User: The target is a histidine phosphatase family protein from Paenibacillus, and the binder is an 82-residue minibinder. Where do they meet?

Target sequence: MDVLVKRVDLLLVRHGTTRWNREKRYLGHTDIPLDPGGRGELAPLARELAGKAFHRIYCSDLARCRETLAIISPAHADTAIYDPRLREMDFGAWEGHTYEQLQHKPLYRQWIDSPQQVTPPGGESWADFAGRIDGFIGSLLKDVEGVCRRPAEAQTGGGAVLSRSKGMKIGGSELSRLQRIETGKAVLPGSQENETGEAALPGSKGIGDRKAALSRSQGPEDTGPESPVPPKMLIVAHGGVLRQLAVRLVPGLSFWDVYVQPGSLLRIRLSFTGETGGWDGMLVNEA

Starting binder: SKDPVMRALARAMYEVNRNYEFKDVDEFMDRVEKYLLKVLREKGFGEEDIERARRYIKKYRERMFEDLPEMFVLIAYFAGQE

Here is the predicted structure of the unmutated complex.
Amino acid sequence: MDVLVKRVDLLLVRHGTTRWNREKRYLGHTDIPLDPGGRGELAPLARELAGKAFHRIYCSDLARCRETLAIISPAHADTAIYDPRLREMDFGAWEGHTYEQLQHKPLYRQWIDSPQQVTPPGGESWADFAGRIDGFIGSLLKDVEGVCRRPAEAQTGGGAVLSRSKGMKIGGSELSRLQRIETGKAVLPGSQENETGEAALPGSKGIGDRKAALSRSQGPEDTGPESPVPPKMLIVAHGGVLRQLAVRLVPGLSFWDVYVQPGSLLRIRLSFTGETGGWDGMLVNEA
Amino acid sequence: SKDPVMRALARAMYEVNRNYEFKDVDEFMDRVEKYLLKVLREKGFGEEDIERARRYIKKYRERMFEDLPEMFVLIAYFAGQE
Repeated sequence: MDVLVKRVDLLLVRHGTTRWNREKRYLGHTDIPLDPGGRGELAPLARELAGKAFHRIYCSDLARCRETLAIISPAHADTAIYDPRLREMDFGAWEGHTYEQLQHKPLYRQWIDSPQQVTPPGGESWADFAGRIDGFIGSLLKDVEGVCRRPAEAQTGGGAVLSRSKGMKIGGSELSRLQRIETGKAVLPGSQENETGEAALPGSKGIGDRKAALSRSQGPEDTGPESPVPPKMLIVAHGGVLRQLAVRLVPGLSFWDVYVQPGSLLRIRLSFTGETGGWDGMLVNEA
Repeated sequence: SKDPVMRALARAMYEVNRNYEFKDVDEFMDRVEKYLLKVLREKGFGEEDIERARRYIKKYRERMFEDLPEMFVLIAYFAGQE
């Protein structure tokens, strides 16, 4: 109870199924759409997200992710941030091929033996892929800080505490990261991470709309032991990307513990509780 | 992972991937299971750990890997975490 905890919920969605997923073909930057079954499998998630308000929505700019977002949150498709850093890894010349078609090619064998040492021809190295994911996380965490930081307006009477943000610190005033996840125990990915409860999608409240700062300012800063619902951000992307985001945001999370099926939802609660800024995530079940 | 059975499973996946060819995830996981259980018994793990290993195998066969391309991406990422 001694430390005010700011929290933001990240809702991470893997796009619905495509034909190449069903045919077991490498799929990265090739811009193919959802198949009819993949569109249908999104209905439960669309119901779950209906009526939920999202302070920010990020989406891969590839068609399968744009189509997924249009189905699960149609009111926000025009106001989402479409970010190519959220694309799946580019598999280059291997795109559209199955394991059986590639398995005897010498460079492909080298890649499956040492995937961080070999780049798919015409594709993307692991270092470049990881780098753009790190870049996206940097941008995401700045937005998270903005959502959780209320100008001195709400604390004008005691604004001295928040006045460490007296404008003069804005340019380089992101708090240092000293945060540790507030957790009882890490939860295995096989738990209820993909179960979701309420679905309510906000209207066309875009990022540029009126600066609806009131909503985002209230949630995290009023947190006590019975915290109100944290503000939410939605991220629609690809299986590899979601796993990369999860393991970077959740301390101690093993890549093997991340359960990410097409059309599924992974929830991460980011918490910030230290004197020096750091955001640590925890997998949560909001069923 | 802090679970030694899970670390052994991840190592088994890596070793099977390096030493064998297979046509689908089921064939891959069959080889992984055989390798893992052999290694666990050789290292003196008891039947409780063996049963936990079988539950992990069942979970991964059913829920984690949709196809071989996804599996190889996952294995690569795990190798980088060691």

Expert: The target's site combines aromatic residues, including Tyr99, Trp111 and Trp256, with the basic Arg14, Lys24 and Arg243. The binder's helix 4 supplies most contacts, helped by helices 1 and 3. All structures and binding effects here are computed, not measured. Each trial is compared with the template, the best design so far.

User: What happens with Ser1Tyr and Tyr60Gln?

Expert: The binder's N-terminal Ser1 has no stable target contact, while Tyr60 in helix 3 rests against target Trp256. The pair is expected to reduce affinity. No reliable binding pose emerges. Losing aromatic packing may be responsible, but the two effects cannot be separated.

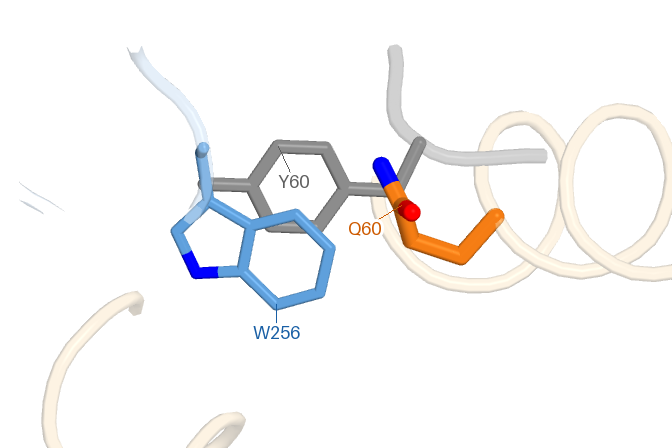
Tyr60Gln beside target Trp256, with the old side chain gray, the new one orange and target residues blue. Here and below, any dashes link polar atoms that lie close in one sampled model; only those that persist from model to model count as bonds in the text.

User: And Phe72Leu?

Expert: Phe72 in helix 4 lies against target Tyr99 and Ile112. The variant ranks about level, so the template stays. Leu72 keeps only Tyr99, and the binder shifts, gaining a salt bridge from its Asp67 to target Arg14 while losing some helix 3 packing on Trp256. These changes may offset each other.

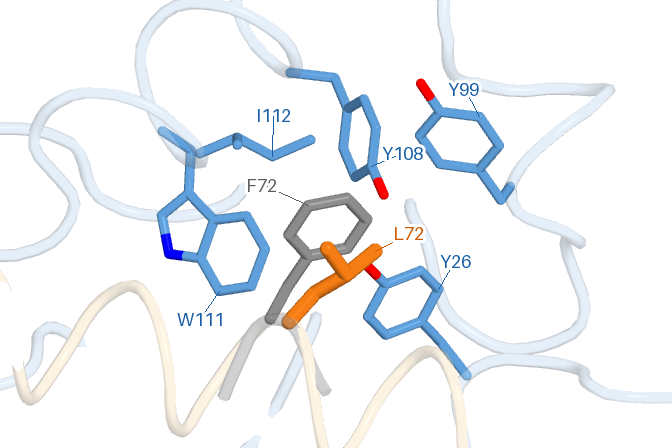
Phe72Leu among target Tyr99, Trp111 and Ile112.

User: What about Phe22Trp with Glu66Thr?

Expert: The binder's loop residue Phe22 grazes target Tyr99, and Glu66 in helix 3 meets target Gln261 and Pro262. The result is a predicted loss. The new contacts are uncertain, but the larger ring might fit poorly, or the beta-branched threonine might unsettle the helix.

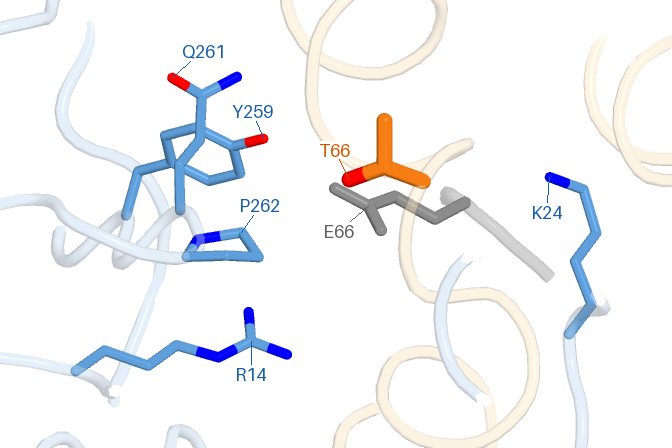
Glu66Thr near target Tyr259, Gln261 and Pro262.

User: How does Ala76Leu fare?

Expert: Ala76 in helix 4 sits against target Pro115. With leucine, the design is less likely to bind, by the model. It cannot be placed with confidence; perhaps a space suited to a methyl group cannot hold leucine.

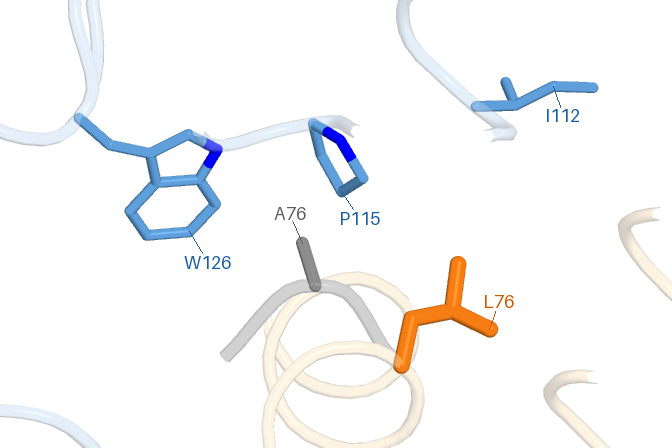
Ala76Leu with target Ile112, Pro115 and Trp126.

User: What do Tyr14Lys and Leu68Trp do?

Expert: Tyr14 in helix 1 brushes target Asp113, and Leu68 in helix 4 contacts target Tyr99. Predicted affinity is essentially unchanged, and neither substitution is kept. Lys14 hardly engages Asp113 despite their opposite charges, while Trp68 reaches target Lys24 as well as Tyr99. The pose shifts and trades other contacts, which may cancel any benefit.

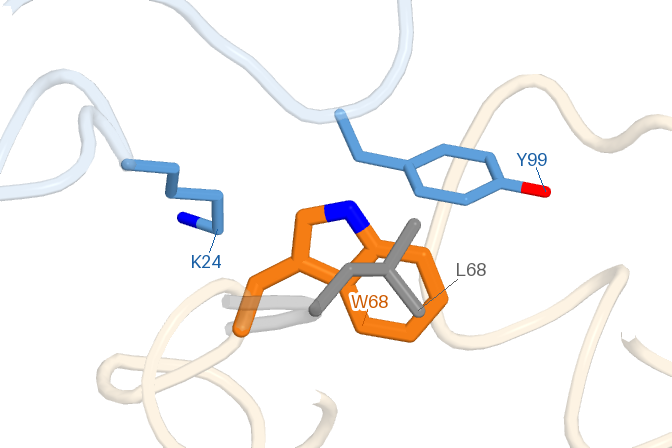
Leu68Trp beside target Lys24 and Tyr99.

User: And Tyr77Arg?

Expert: Tyr77 in helix 4 nestles against target Trp126, Gln244 and Phe255, hydrogen bonding to Gln244. The modelled interface deteriorates. No dependable pose remains, plausibly because a flexible, charged side chain replaces a ring well suited to these aromatic neighbours.

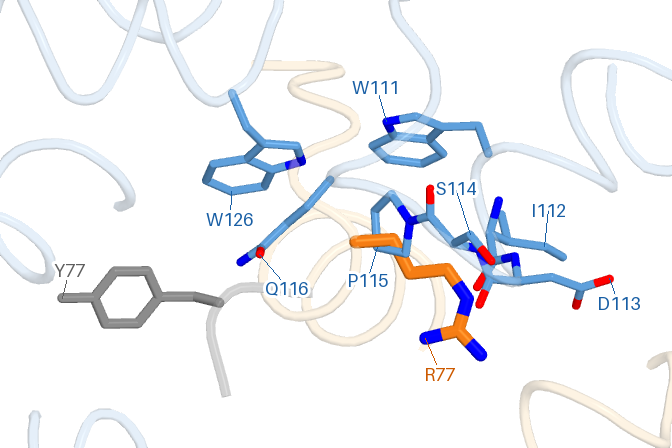
Tyr77Arg near target Trp111, Pro115 and Trp126.

User: What comes of Asn17Asp with Glu21Leu?

Expert: Asn17 in helix 1 hydrogen bonds to the backbone of target Ile112, and the loop's Glu21 skims target Tyr99, Gln103, His104 and Arg109. This variant ranks lower. Its placement is unresolved. Aspartate lacks asparagine's hydrogen bond donor, which could matter, although the leucine may also contribute.

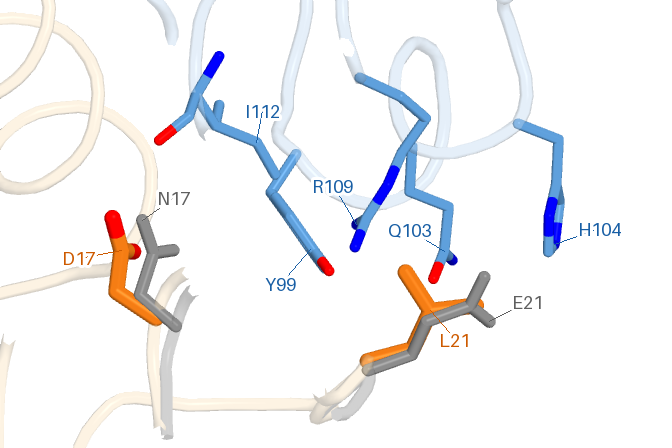
Asn17Asp and Glu21Leu with target His104, Arg109 and Ile112.

User: Suppose Val73Met accompanies Tyr77Arg?

Expert: Val73 touches target Phe91 and Trp111, one helical turn from Tyr77 and its target partners Trp126, Gln244 and Phe255. Affinity is expected to fall. The model finds no convincing pose. Methionine does not rescue the arginine variant, and its effect alone is unknown.

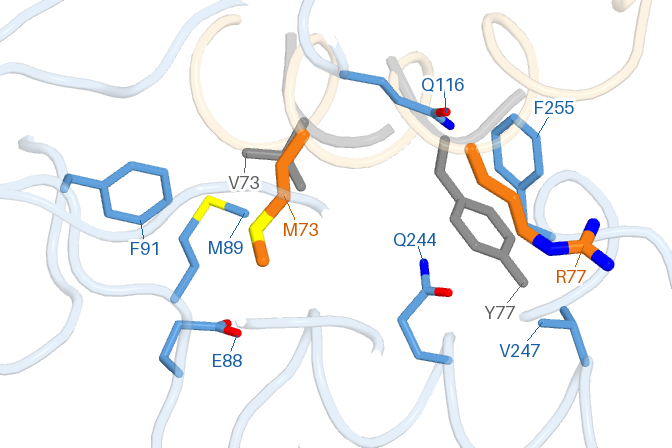
Val73Met and Tyr77Arg with target Phe91, Gln244 and Phe255.

User: What about Arg18Phe?

Expert: Arg18 in helix 1 makes only glancing contact with target Asp113. Replacing it brings a predicted loss. There is no trustworthy pose to inspect, but a positive charge near that aspartate may help even without close contact.

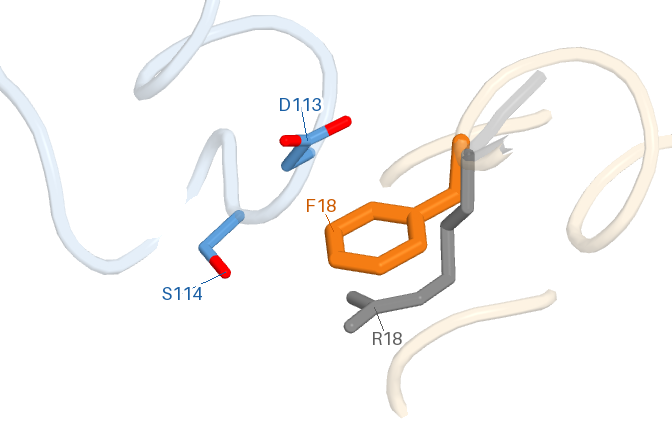
Arg18Phe near target Asp113 and Ser114.

User: How does Asp67Glu compare?

Expert: Asp67, in the loop before helix 4, lies against target Lys24. The glutamate version ranks lower. Its contacts cannot be assigned reliably. Since the charge is conserved, side-chain length or aspartate's ability to cap a helix may be what counts.

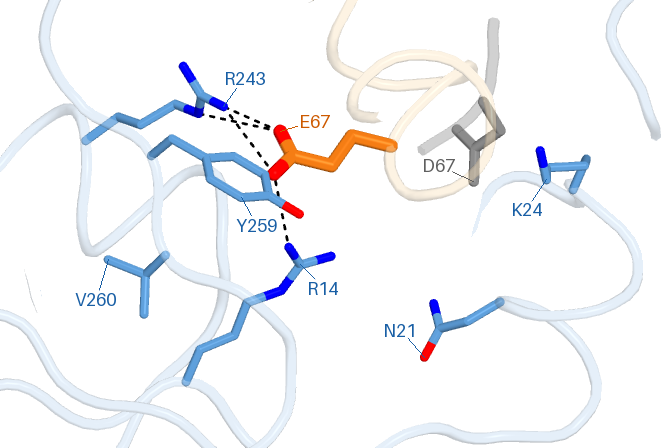
Asp67Glu among target Arg14, Lys24 and Tyr259.

User: And Phe22His?

Expert: The binder's Phe22 lightly touches target Tyr99 from its loop. By the model, histidine makes binding less likely. The pose is uncertain, and so faint a contact explains little. Phenylalanine's size and nonpolar ring might support the loop's shape.

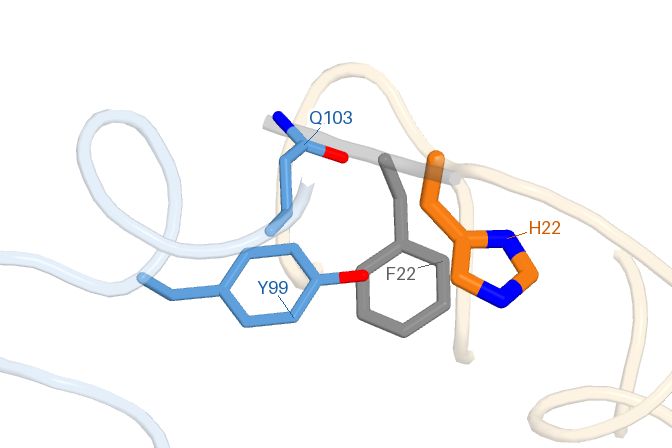
Phe22His beside target Tyr99 and Gln103.

User: What does Met13Tyr do?

Expert: Met13 in helix 1 leans on target Trp256. The substitution is expected to reduce affinity. No clear arrangement is predicted; a rigid tyrosine may be unable to fit where flexible methionine does.

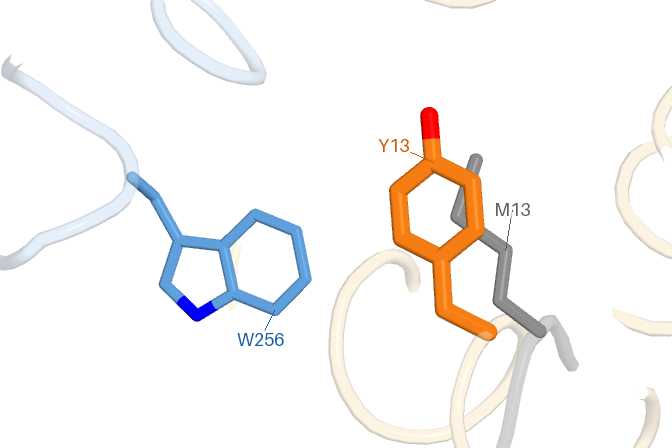
Met13Tyr next to target Trp256.

User: What about Phe65Glu?

Expert: Phe65 in helix 3 also contacts target Trp256. The predicted gain is large, and this variant becomes the template. Glu65 hydrogen bonds through its backbone to target Lys24, and the binder shifts. Its Ser1 and Asn17 gain hydrogen bonds to target Asp257 and Tyr99 respectively, and its Phe22 settles against Tyr99. Binder Met64, Glu66 and Asp67 lose some packing. An acidic residue may suit the basic surroundings of Lys24 and allow better seating overall.

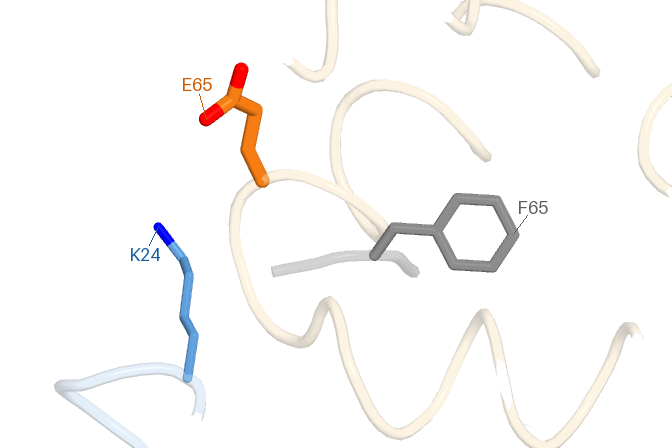
Phe65Glu beside target Lys24.

User: How do Asn17Leu and Glu21Pro fare?

Expert: In this template, Asn17 hydrogen bonds to target Tyr99 and, through its backbone, to Arg109. The binder's Glu21 touches and hydrogen bonds to target His104. The modelled interface improves, and both substitutions are carried forward.

Leu17 keeps the backbone bond and fits against target Tyr99 and Ile112, while Pro21 rests on His104. The pose shifts, adding hydrogen bonds to target Arg109, Tyr259 and Gly240, but giving up the Asp257 bond and some helix 4 packing. Leucine may suit this hydrophobic patch and proline may stiffen the loop, though neither can be credited alone.

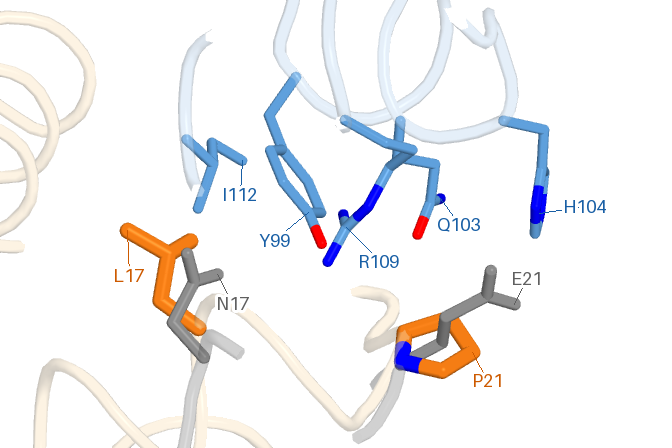
Asn17Leu and Glu21Pro with target Tyr99, His104, Arg109 and Ile112.

User: And Phe72Ile with Gln81Leu?

Expert: Both lie in helix 4, where Phe72 now contacts target Tyr99 and Gln81 scarcely reaches target Gln116. Together the substitutions are expected to enhance affinity, and they join the template. Ile72 meets target Tyr99 and Trp111, and Leu81 lies against target Lys185 and Ala186. Elsewhere in the binder, Phe22 gains a backbone hydrogen bond to Tyr99, Leu17 leaves that ring, and Glu65 loses its bonds to target Lys24. Broader nonpolar packing may explain the result, with each substitution's share unknown.

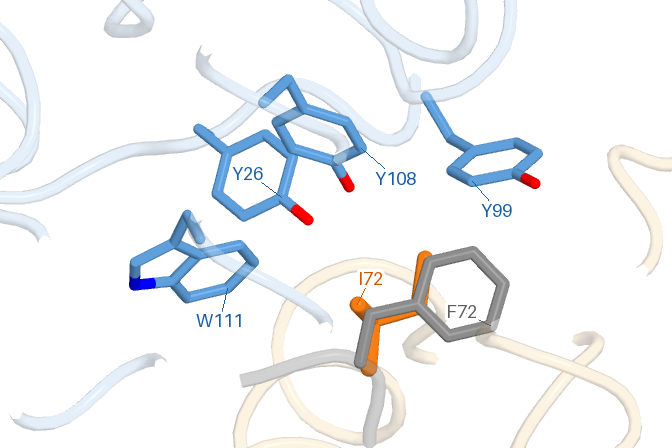
Phe72Ile among target Tyr99, Tyr108 and Trp111.

User: Which design ranks highest overall?

Expert: The one combining Asn17Leu, Glu21Pro, Phe65Glu, Phe72Ile and Gln81Leu. It ranks far above the start and has a confidently predicted interface.

Final binder: SKDPVMRALARAMYEVLRNYPFKDVDEFMDRVEKYLLKVLREKGFGEEDIERARRYIKKYRERMEEDLPEMIVLIAYFAGLE

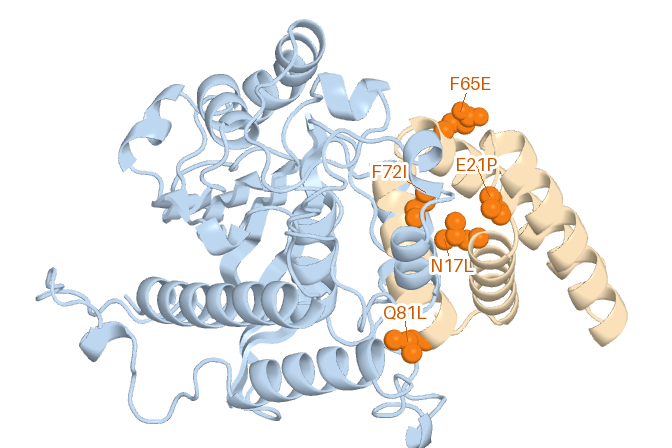
The final complex, with the target pale blue, the binder pale orange and side chains that differ from the start as orange spheres.

User: What does this target want from a binder?

Expert: The predictions favor a largely nonpolar face on helix 4. Ile72 and Val73 cover the target's Tyr99, Trp111 and Phe91, a small Ala76 meets Pro115, aromatic Tyr77 lies against Trp111 and Trp126, and Leu81 reaches Lys185 and Ala186. Target Trp256 is surrounded by hydrophobic binder side chains, including Met13, Tyr60, Leu74 and Ile75.

Near the target's basic residues, they favor acids: binder Asp67 pairs with Arg14 and Glu70 with Arg243, while glutamate is preferred to phenylalanine at 65, even though its Lys24 bonds do not persist. Along helix 1 and the following loop, they favor Leu17 against target Ile112, Arg18 paired with Asp113, Pro21 on His104 and Phe22 on Tyr99.

The single substitutions argue against tyrosine at binder position 13, phenylalanine at 18, histidine at 22, a longer acid at 67, leucine's bulk at 76 and arginine at 77. Glutamine at 60, threonine at 66 and aspartate at 17 are less certain liabilities, since each predicted loss also involves a second substitution.